# Side-chain substitutions in a nanobody designed against ribosomal protein uS10c

The starting design is a 122-residue nanobody (VHH) modelled against small ribosomal subunit protein uS10c. Every structure and binding outcome here is computed, with no experimental measurement behind it. Numbering is sequential along each chain and follows no antibody scheme.

Target: MKIRLQIKAYDYRLMNQVCDKICSIVTLTNANLKGPVPLPTRRKIYCVLRSPHVNKDAREHFEIKTYKRLIDIQNSSLQTIDSLKQLNLPAGIDLCVNFI

Starting design: EVQLQASGGGFVQPGGSLRLSCAASGATFGVIVMGWFRQAPGKEREFVSAIFLDSSGQHYYADSVKGRFTISRDNSKNTVYLQMNSLRAEDTATYYCAWLLKIGPGRFYRYWGQGTQVTVSS

Modelled complex:
Amino acid sequence: MKIRLQIKAYDYRLMNQVCDKICSIVTLTNANLKGPVPLPTRRKIYCVLRSPHVNKDAREHFEIKTYKRLIDIQNSSLQTIDSLKQLNLPAGIDLCVNFI
Amino acid sequence: EVQLQASGGGFVQPGGSLRLSCAASGATFGVIVMGWFRQAPGKEREFVSAIFLDSSGQHYYADSVKGRFTISRDNSKNTVYLQMNSLRAEDTATYYCAWLLKIGPGRFYRYWGQGTQVTVSS
């Protein structure tokens, strides 16, 4: 059974920690690992007014970076999947699972 | 160089308890997780339990042992323990400890200790 994980995070240190834990679980349960492969970082710039009475020219800008990694798991077992379900993911991690 | 020493096996009656230990010696830099595996005669080696060596101490169990086995560690001695309670005949196996050393992104080297025999029989 092949599984594709897509992991998104706003913090690259957090991303690396989560990727290490996922990969170690895959290795411990004798599944085959491909990746992690970094995907392009997305940047979104938000322009907001500070208050309803602020001039249009007085705007604030902030940037949100979204880091993305891809992990493919081959020869996964129910034990691999159950172990990954038990993994405690910190806040700020978005995990997408696709079966292929 | 890492060397793993597993101990604590023995003969026990069904419903009994044993405590396995796995001590590591040598350079342990880069080891991120320790695990327990077991192999009964004529069967493949199967996962039993694992614990992360970071500050979180997250741990995992195979379904077959959940609720009966408890993994723990002693940071001061580089030692991981497996407390086995409510032992059953099906738990009879050679128990191995293993360490995962991170050598790169998604790349690990697995060290195996010598096995310790656990026999559960009336």

The binder's CDR3 lies along the target helix bearing D20, S24, T27 and L28, while CDR2 meets target K21 and the L87–N88 loop. Framework residues rest against a second target helix at Q79 and Q86. Each variant is made from, and compared with, the working design, meaning the best so far.

## The CDR loops and the target helix

The first variant is I32Y/L53R/Q58E. Binder I32 grazes target D20 and S24, L53 has no stable partner, and Q58 rests on target L87 and N88, hydrogen-bonding to the N88 backbone. Predicted binding improves, and this becomes the working design. Y32 packs against target D20, K21 and S24 and hydrogen-bonds to the K21 backbone, while R53 stays free. E58 forms a salt bridge with K21 as binder D54 and S56 lose their bonds to it. Fuller helix coverage and the new charge pair may both help.

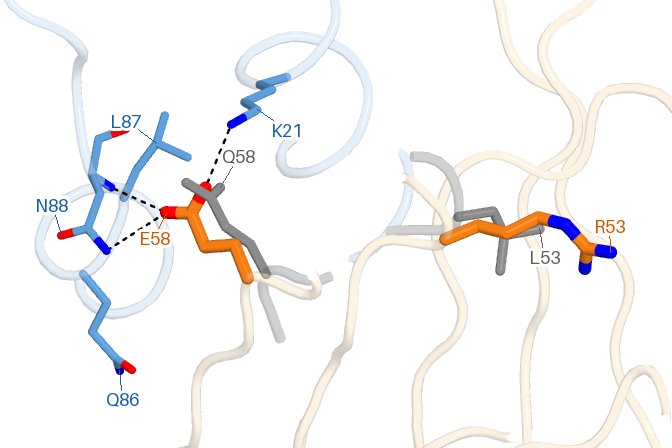
Q58E and L53R near target K21, Q86, L87 and N88, with old side chains gray, new ones orange and target residues blue. Dashes in these pictures mark polar contacts in a single prediction; the text goes by what most predictions agree on, which may be fewer bonds.

Y109S changes a CDR3 residue with no lasting target contact. It is expected to leave the complex essentially unchanged and is not kept. Serine finds no partner either, suggesting that this position contributes little.

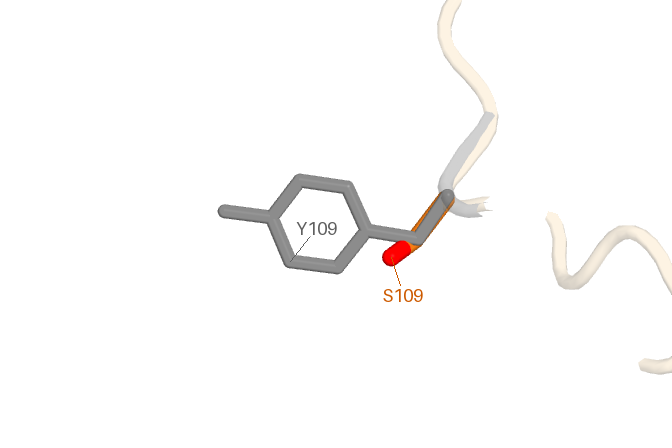
Y109S, with no target residue close enough to draw.

In F52Y/P105L/F108D, the original F52 packs against target K21, I25 and L87, P105 brushes D20, and F108 covers D20, C23 and S24. Here the substitutions lower predicted binding sharply. No reliable pose emerges. An aspartate beside target D20 could be repelled, though the other changes may share the blame.

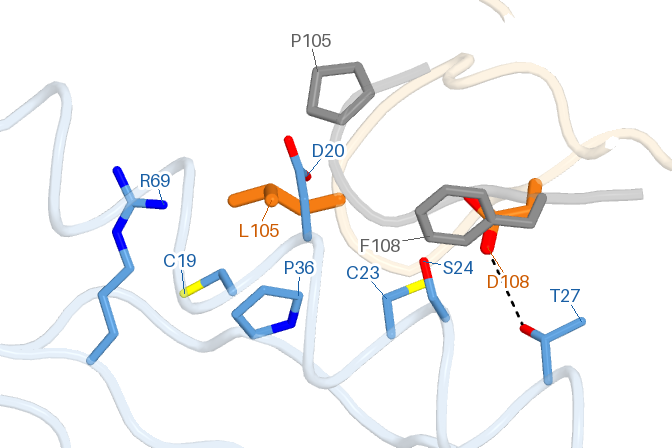
F108D and P105L near target D20, C23, S24 and P36.

Y32Q/L100Y/G106P alters Y32 on target D20, K21 and S24, L100 on S24, T27 and L28, and G106, whose backbone hydrogen-bonds to D20. Modelled binding is severely impaired, and the binder cannot be placed with confidence. Proline lacks a backbone NH and restricts the loop, one possible cause among several.

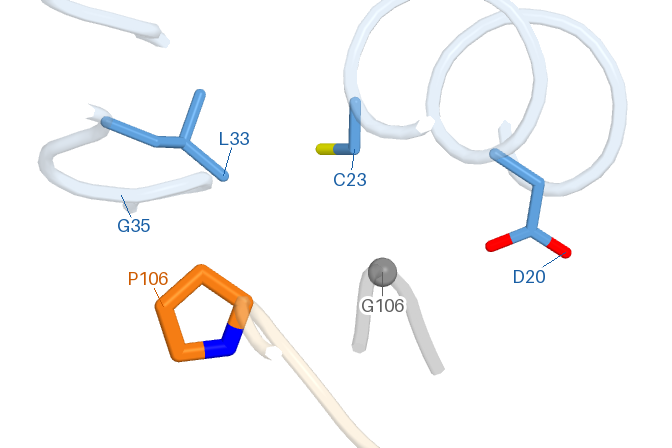
G106P, overlaid on the earlier design's pose, near target D20 and C23.

In V33L/A98V/R110S, V33 only grazes target S24 and A98 target L28, whereas R110 hydrogen-bonds to N30 and the T27 and L28 backbones. In this model, the binder appears about as good as before, so the working design stands. S110 loses those bonds, V98 and binder F47 pack against target L28, and L33 lightly touches S24 and L28. Added packing may offset the lost polar contacts.

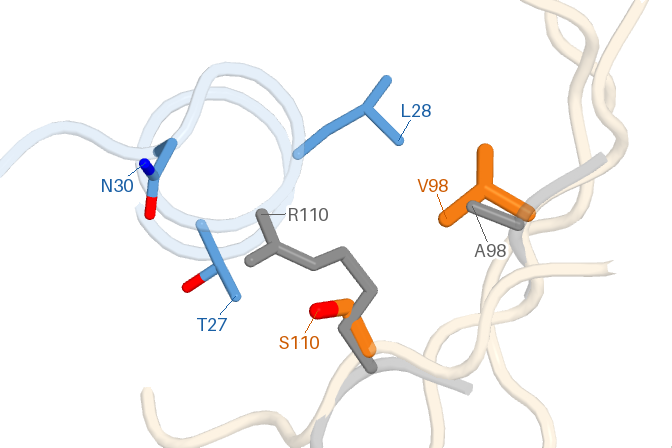
R110S and A98V near target T27, L28 and N30.

## CDR3 around target D20 and C23

G106F adds a side chain where only the backbone bonds to target D20. In the predictions, this variant looks like a better binder than the working design, and replaces it. F106 keeps the hydrogen bond and spreads over target N16, C19, D20, C23 and P36. The ring probably helps by burying a partly nonpolar patch that glycine leaves open.

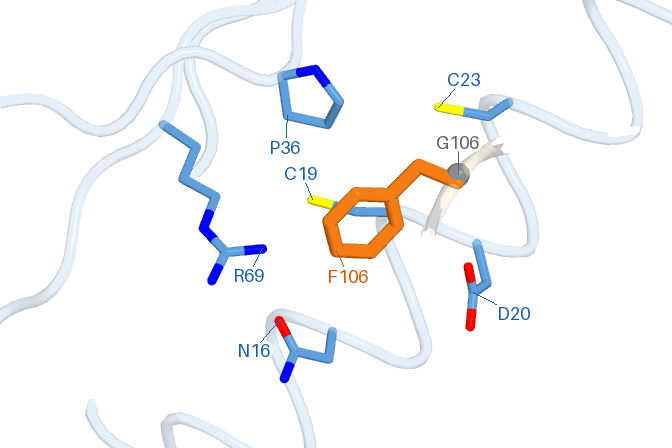
G106F near target N16, C19, D20, C23 and P36.

P105A/F106N/F108G changes P105, which skims target D20, the newly placed F106, and F108, which lies on D20, C23, S24 and T27. Predicted binding worsens greatly, with no dependable pose. Removing both rings plausibly strips the loop of much of its packing surface, although the individual effects are unresolved.

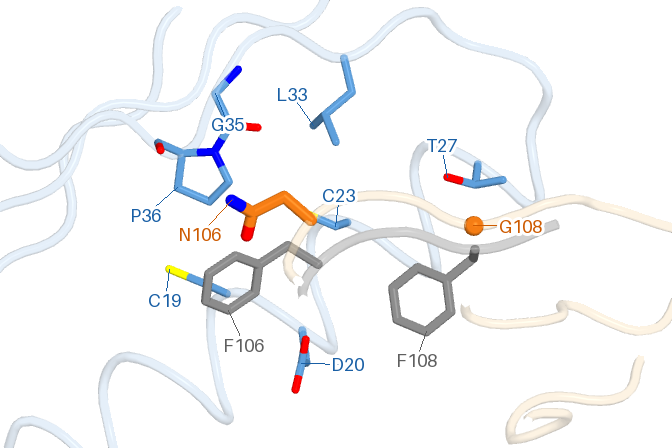
F106N and F108G, overlaid on the earlier design's pose, near target C19, D20, C23, T27 and P36.

F52Q/E58A/F108L replaces F52 on target K21, E58 with its bonds to K21 and N88, and F108 on the helix. The combination is expected to weaken the complex drastically. The model finds no convincing arrangement, perhaps because a charge pair and two aromatic contacts disappear together.

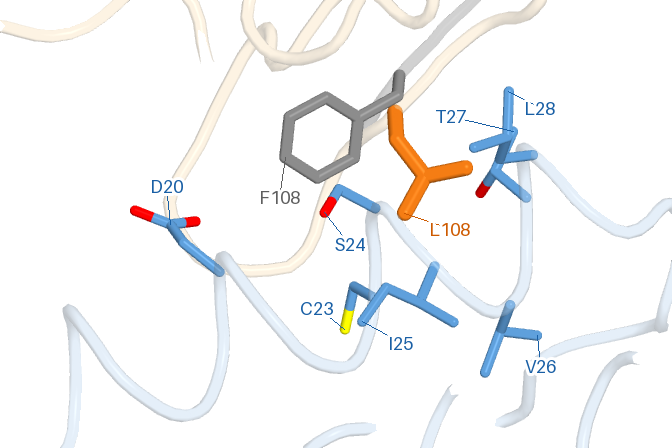
F108L, overlaid on the earlier design's pose, near target D20, C23, S24 and T27.

F106L puts an aliphatic side chain in place of the ring covering target N16, C19, D20, C23 and P36. Here the substitution lowers computed binding. Leucine retains the backbone bond and most of the packing but misses N16, and binder E58, F108 and R110 also shed contacts. Hydrophobicity alone seems unable to match the ring's reach.

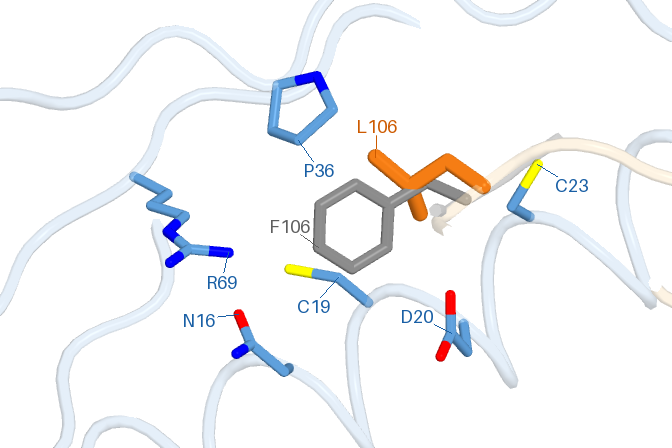
F106L near target N16, C19, D20, C23 and P36.

F106I tries a β-branched side chain on the same patch. Predicted binding to the target is impaired. Isoleucine keeps the backbone bond but no longer packs against target N16 or D20, and binder F108 slips off target T27. Reduced coverage is again the likely cost.

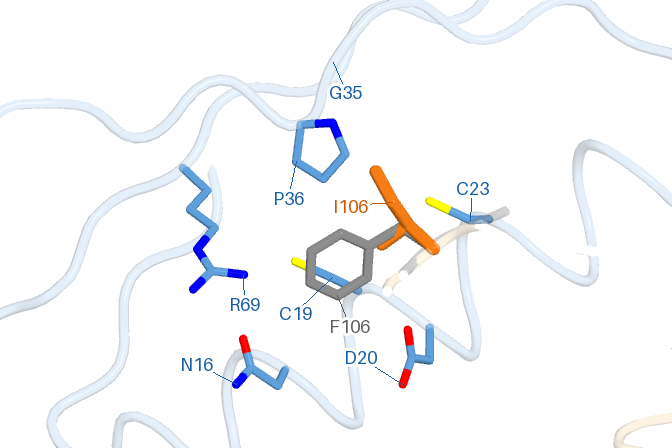
F106I near target N16, C19, D20, C23 and P36.

F108K replaces the ring lying on target D20, C23, S24 and T27. In this model, it leaves the binder far worse at binding, without a credible pose. Lysine could in principle pair with D20, but this site appears to need a broad nonpolar face more than a complementary charge.

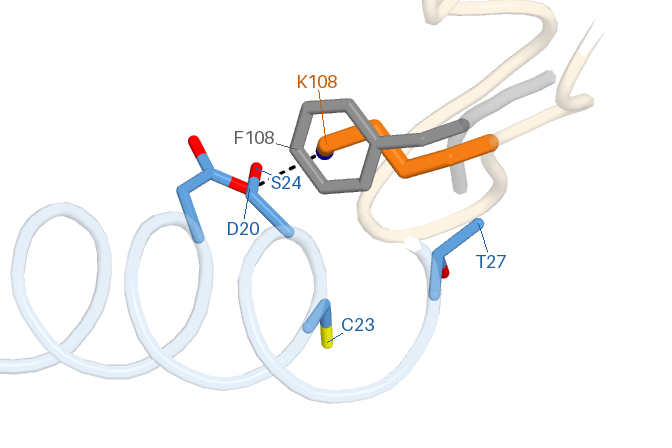
F108K near target D20, C23, S24 and T27.

## Target L28 and the adjoining helix surface

A98G removes a methyl group that just reaches target L28. The modelled variant looks neither better nor worse than the working design and is set aside. Glycine remains marginally in touch with L28, and contacts elsewhere shift a little, suggesting that the methyl group matters little.

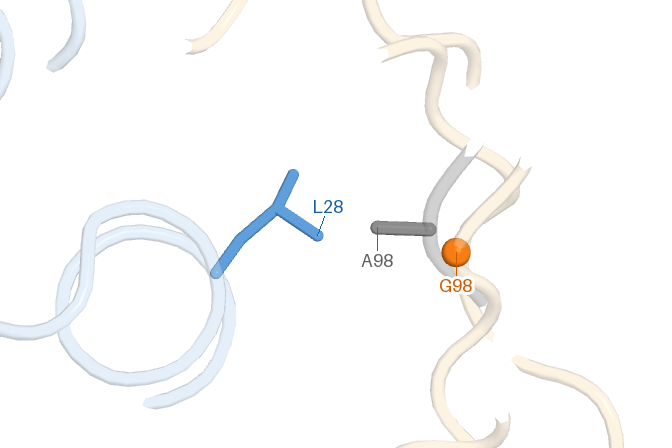
A98G near target L28.

Y32I/F106W/R110S changes Y32 on target D20, K21 and S24, F106 on the patch around C19, and R110, which bonds to T27, L28 and N30. Computed binding worsens steeply, and no trustworthy pose results. Tryptophan may be too large, but the simultaneous loss of the tyrosine ring and the arginine prevents a verdict on it.

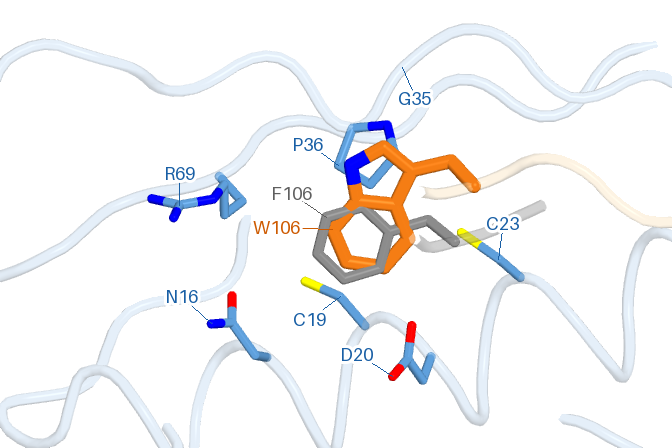
F106W near target N16, C19, D20, C23 and P36.

V33L now appears alone, at a CDR1 position where valine scarcely reaches target S24. It is expected to strengthen the complex and joins the working design. Leucine packs against target S24 and L28, so its extra length probably closes a gap. This benefit may have been masked by its companions in V33L/A98V/R110S.

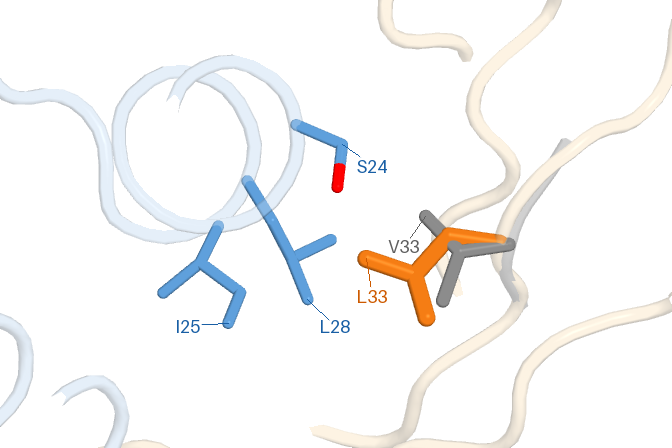
V33L near target S24, I25 and L28.

F106I returns in this new background, where F106 still covers target N16, C19, D20, C23 and P36. Here it lowers predicted binding. Isoleucine again gives up packing on N16 and D20, and binder D63 sits near the like-charged target D82. The repeated result supports a preference for phenylalanine.

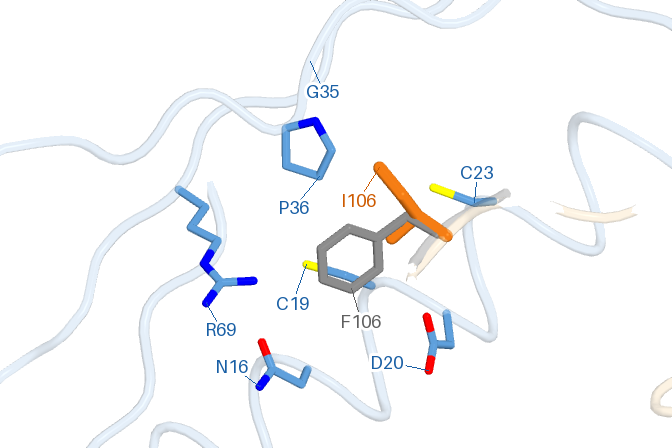
F106I near target N16, C19, D20, C23 and P36.

R110Y replaces an arginine that packs against target L28 and N30 and hydrogen-bonds to N30 and the T27 and L28 backbones. Modelled binding is heavily impaired, leaving the pose uncertain. A rigid ring probably fits poorly at the helix end and cannot reproduce arginine's bonds. Lost bonds may not be the whole explanation, since serine is tolerated in V33L/A98V/R110S.

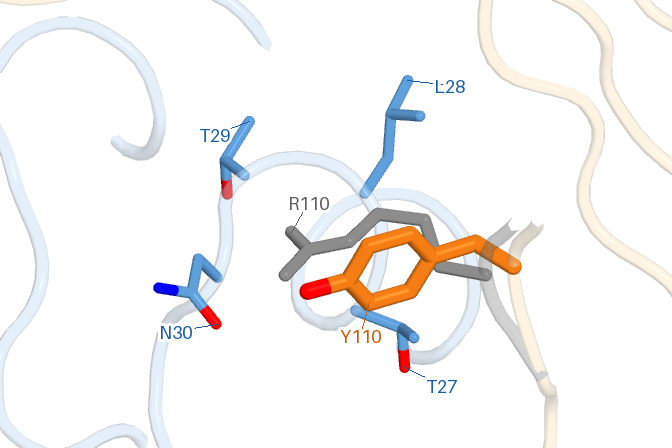
R110Y near target T27, L28, T29 and N30.

L33R/F108V/R110H alters binder L33 on target S24 and L28, F108 along the helix, and R110 at its end. In this model, the binder appears much poorer, with no well-defined placement. A charge beside target L28, a smaller side chain at 108 and a ring at 110 could each contribute.

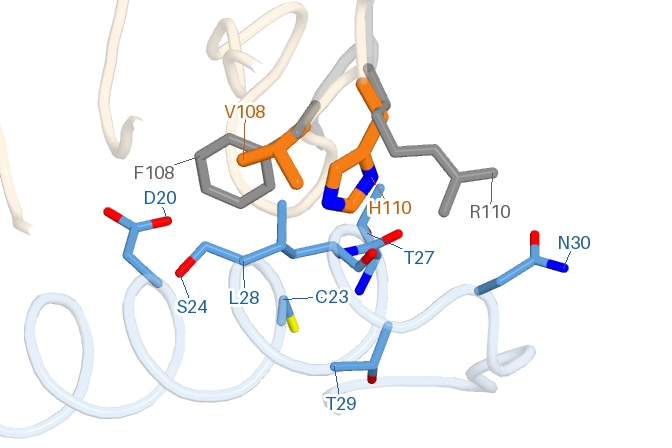
R110H and F108V, overlaid on the earlier design's pose, near target C23, S24, T27, L28 and N30.

## CDR1 beside target K21

In Y32F/L100I, Y32 packs against target D20, K21 and S24 and hydrogen-bonds to the K21 backbone, while L100 lies on S24, T27 and L28. The variant is predicted to be a better binder and becomes the working design. Both new residues keep their predecessors' packing partners, though F32 lacks the hydrogen bond. Binder D54 regains its salt bridge with target K21, and R110 loses its bond to T27. The tyrosine hydroxyl seems dispensable, but these contacts do not clearly explain the gain or assign it to either substitution.

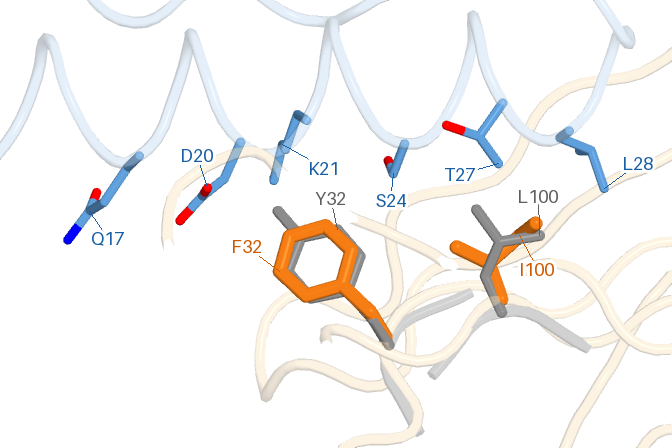
Y32F and L100I near target D20, K21, S24, T27 and L28.

F32L replaces the ring resting on target D20, K21 and S24. Predicted binding worsens greatly. Leucine keeps D20 and S24 but misses K21. Binder F106 also leaves target N16, and framework F47 and Y61 lose backbone hydrogen bonds to target Q79 and Q86. The ring may help seat the whole binder by lying against the lysine's hydrocarbon stem.

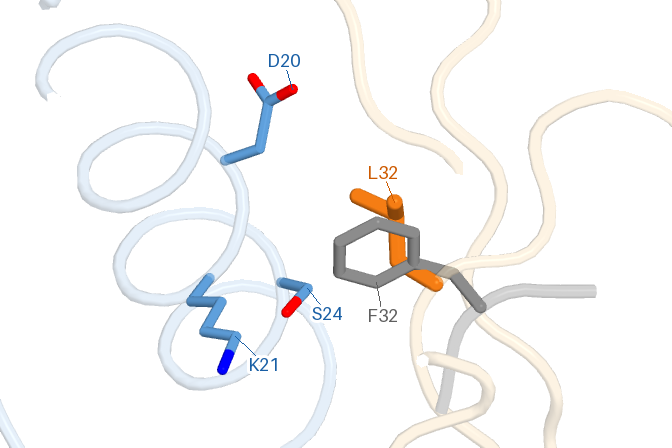
F32L near target D20, K21 and S24.

## The interface as a whole

The best design carries I32F/V33L/L53R/Q58E/L100I/G106F. It is predicted to bind far better than the starting design, although confidence in its modelled interface is only moderate.

Final design: EVQLQASGGGFVQPGGSLRLSCAASGATFGVFLMGWFRQAPGKEREFVSAIFRDSSGEHYYADSVKGRFTISRDNSKNTVYLQMNSLRAEDTATYYCAWILKIGPFRFYRYWGQGTQVTVSS

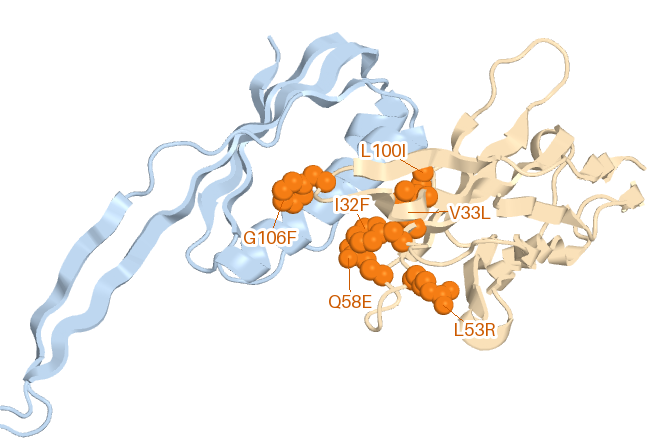
The final complex, with the target pale blue, the binder pale orange and side chains that differ from the start as orange spheres.

The predictions favor broad nonpolar coverage of the target helix from N16 to L28. Phenylalanine suits binder position 32 over target K21 and S24, position 106 between the helix and P36, and position 108 over C23 and T27. Aliphatic side chains fill in around target S24 and L28, with leucine preferred to valine at binder position 33 and isoleucine accommodated at 100.

Polar partners border this core: binder D54 and E58 pair with target K21, K102 with D20, and R110 with N30 and the L28 backbone. Binder F52 and Y60 pack around target I25, though neither is varied alone. Positions 98 and 109 appear tolerant of smaller residues, and R53 has no demonstrated role. The predictions argue against aliphatic replacements for F32 or F106, lysine at 108, tyrosine at 110, and removing several helix contacts at once.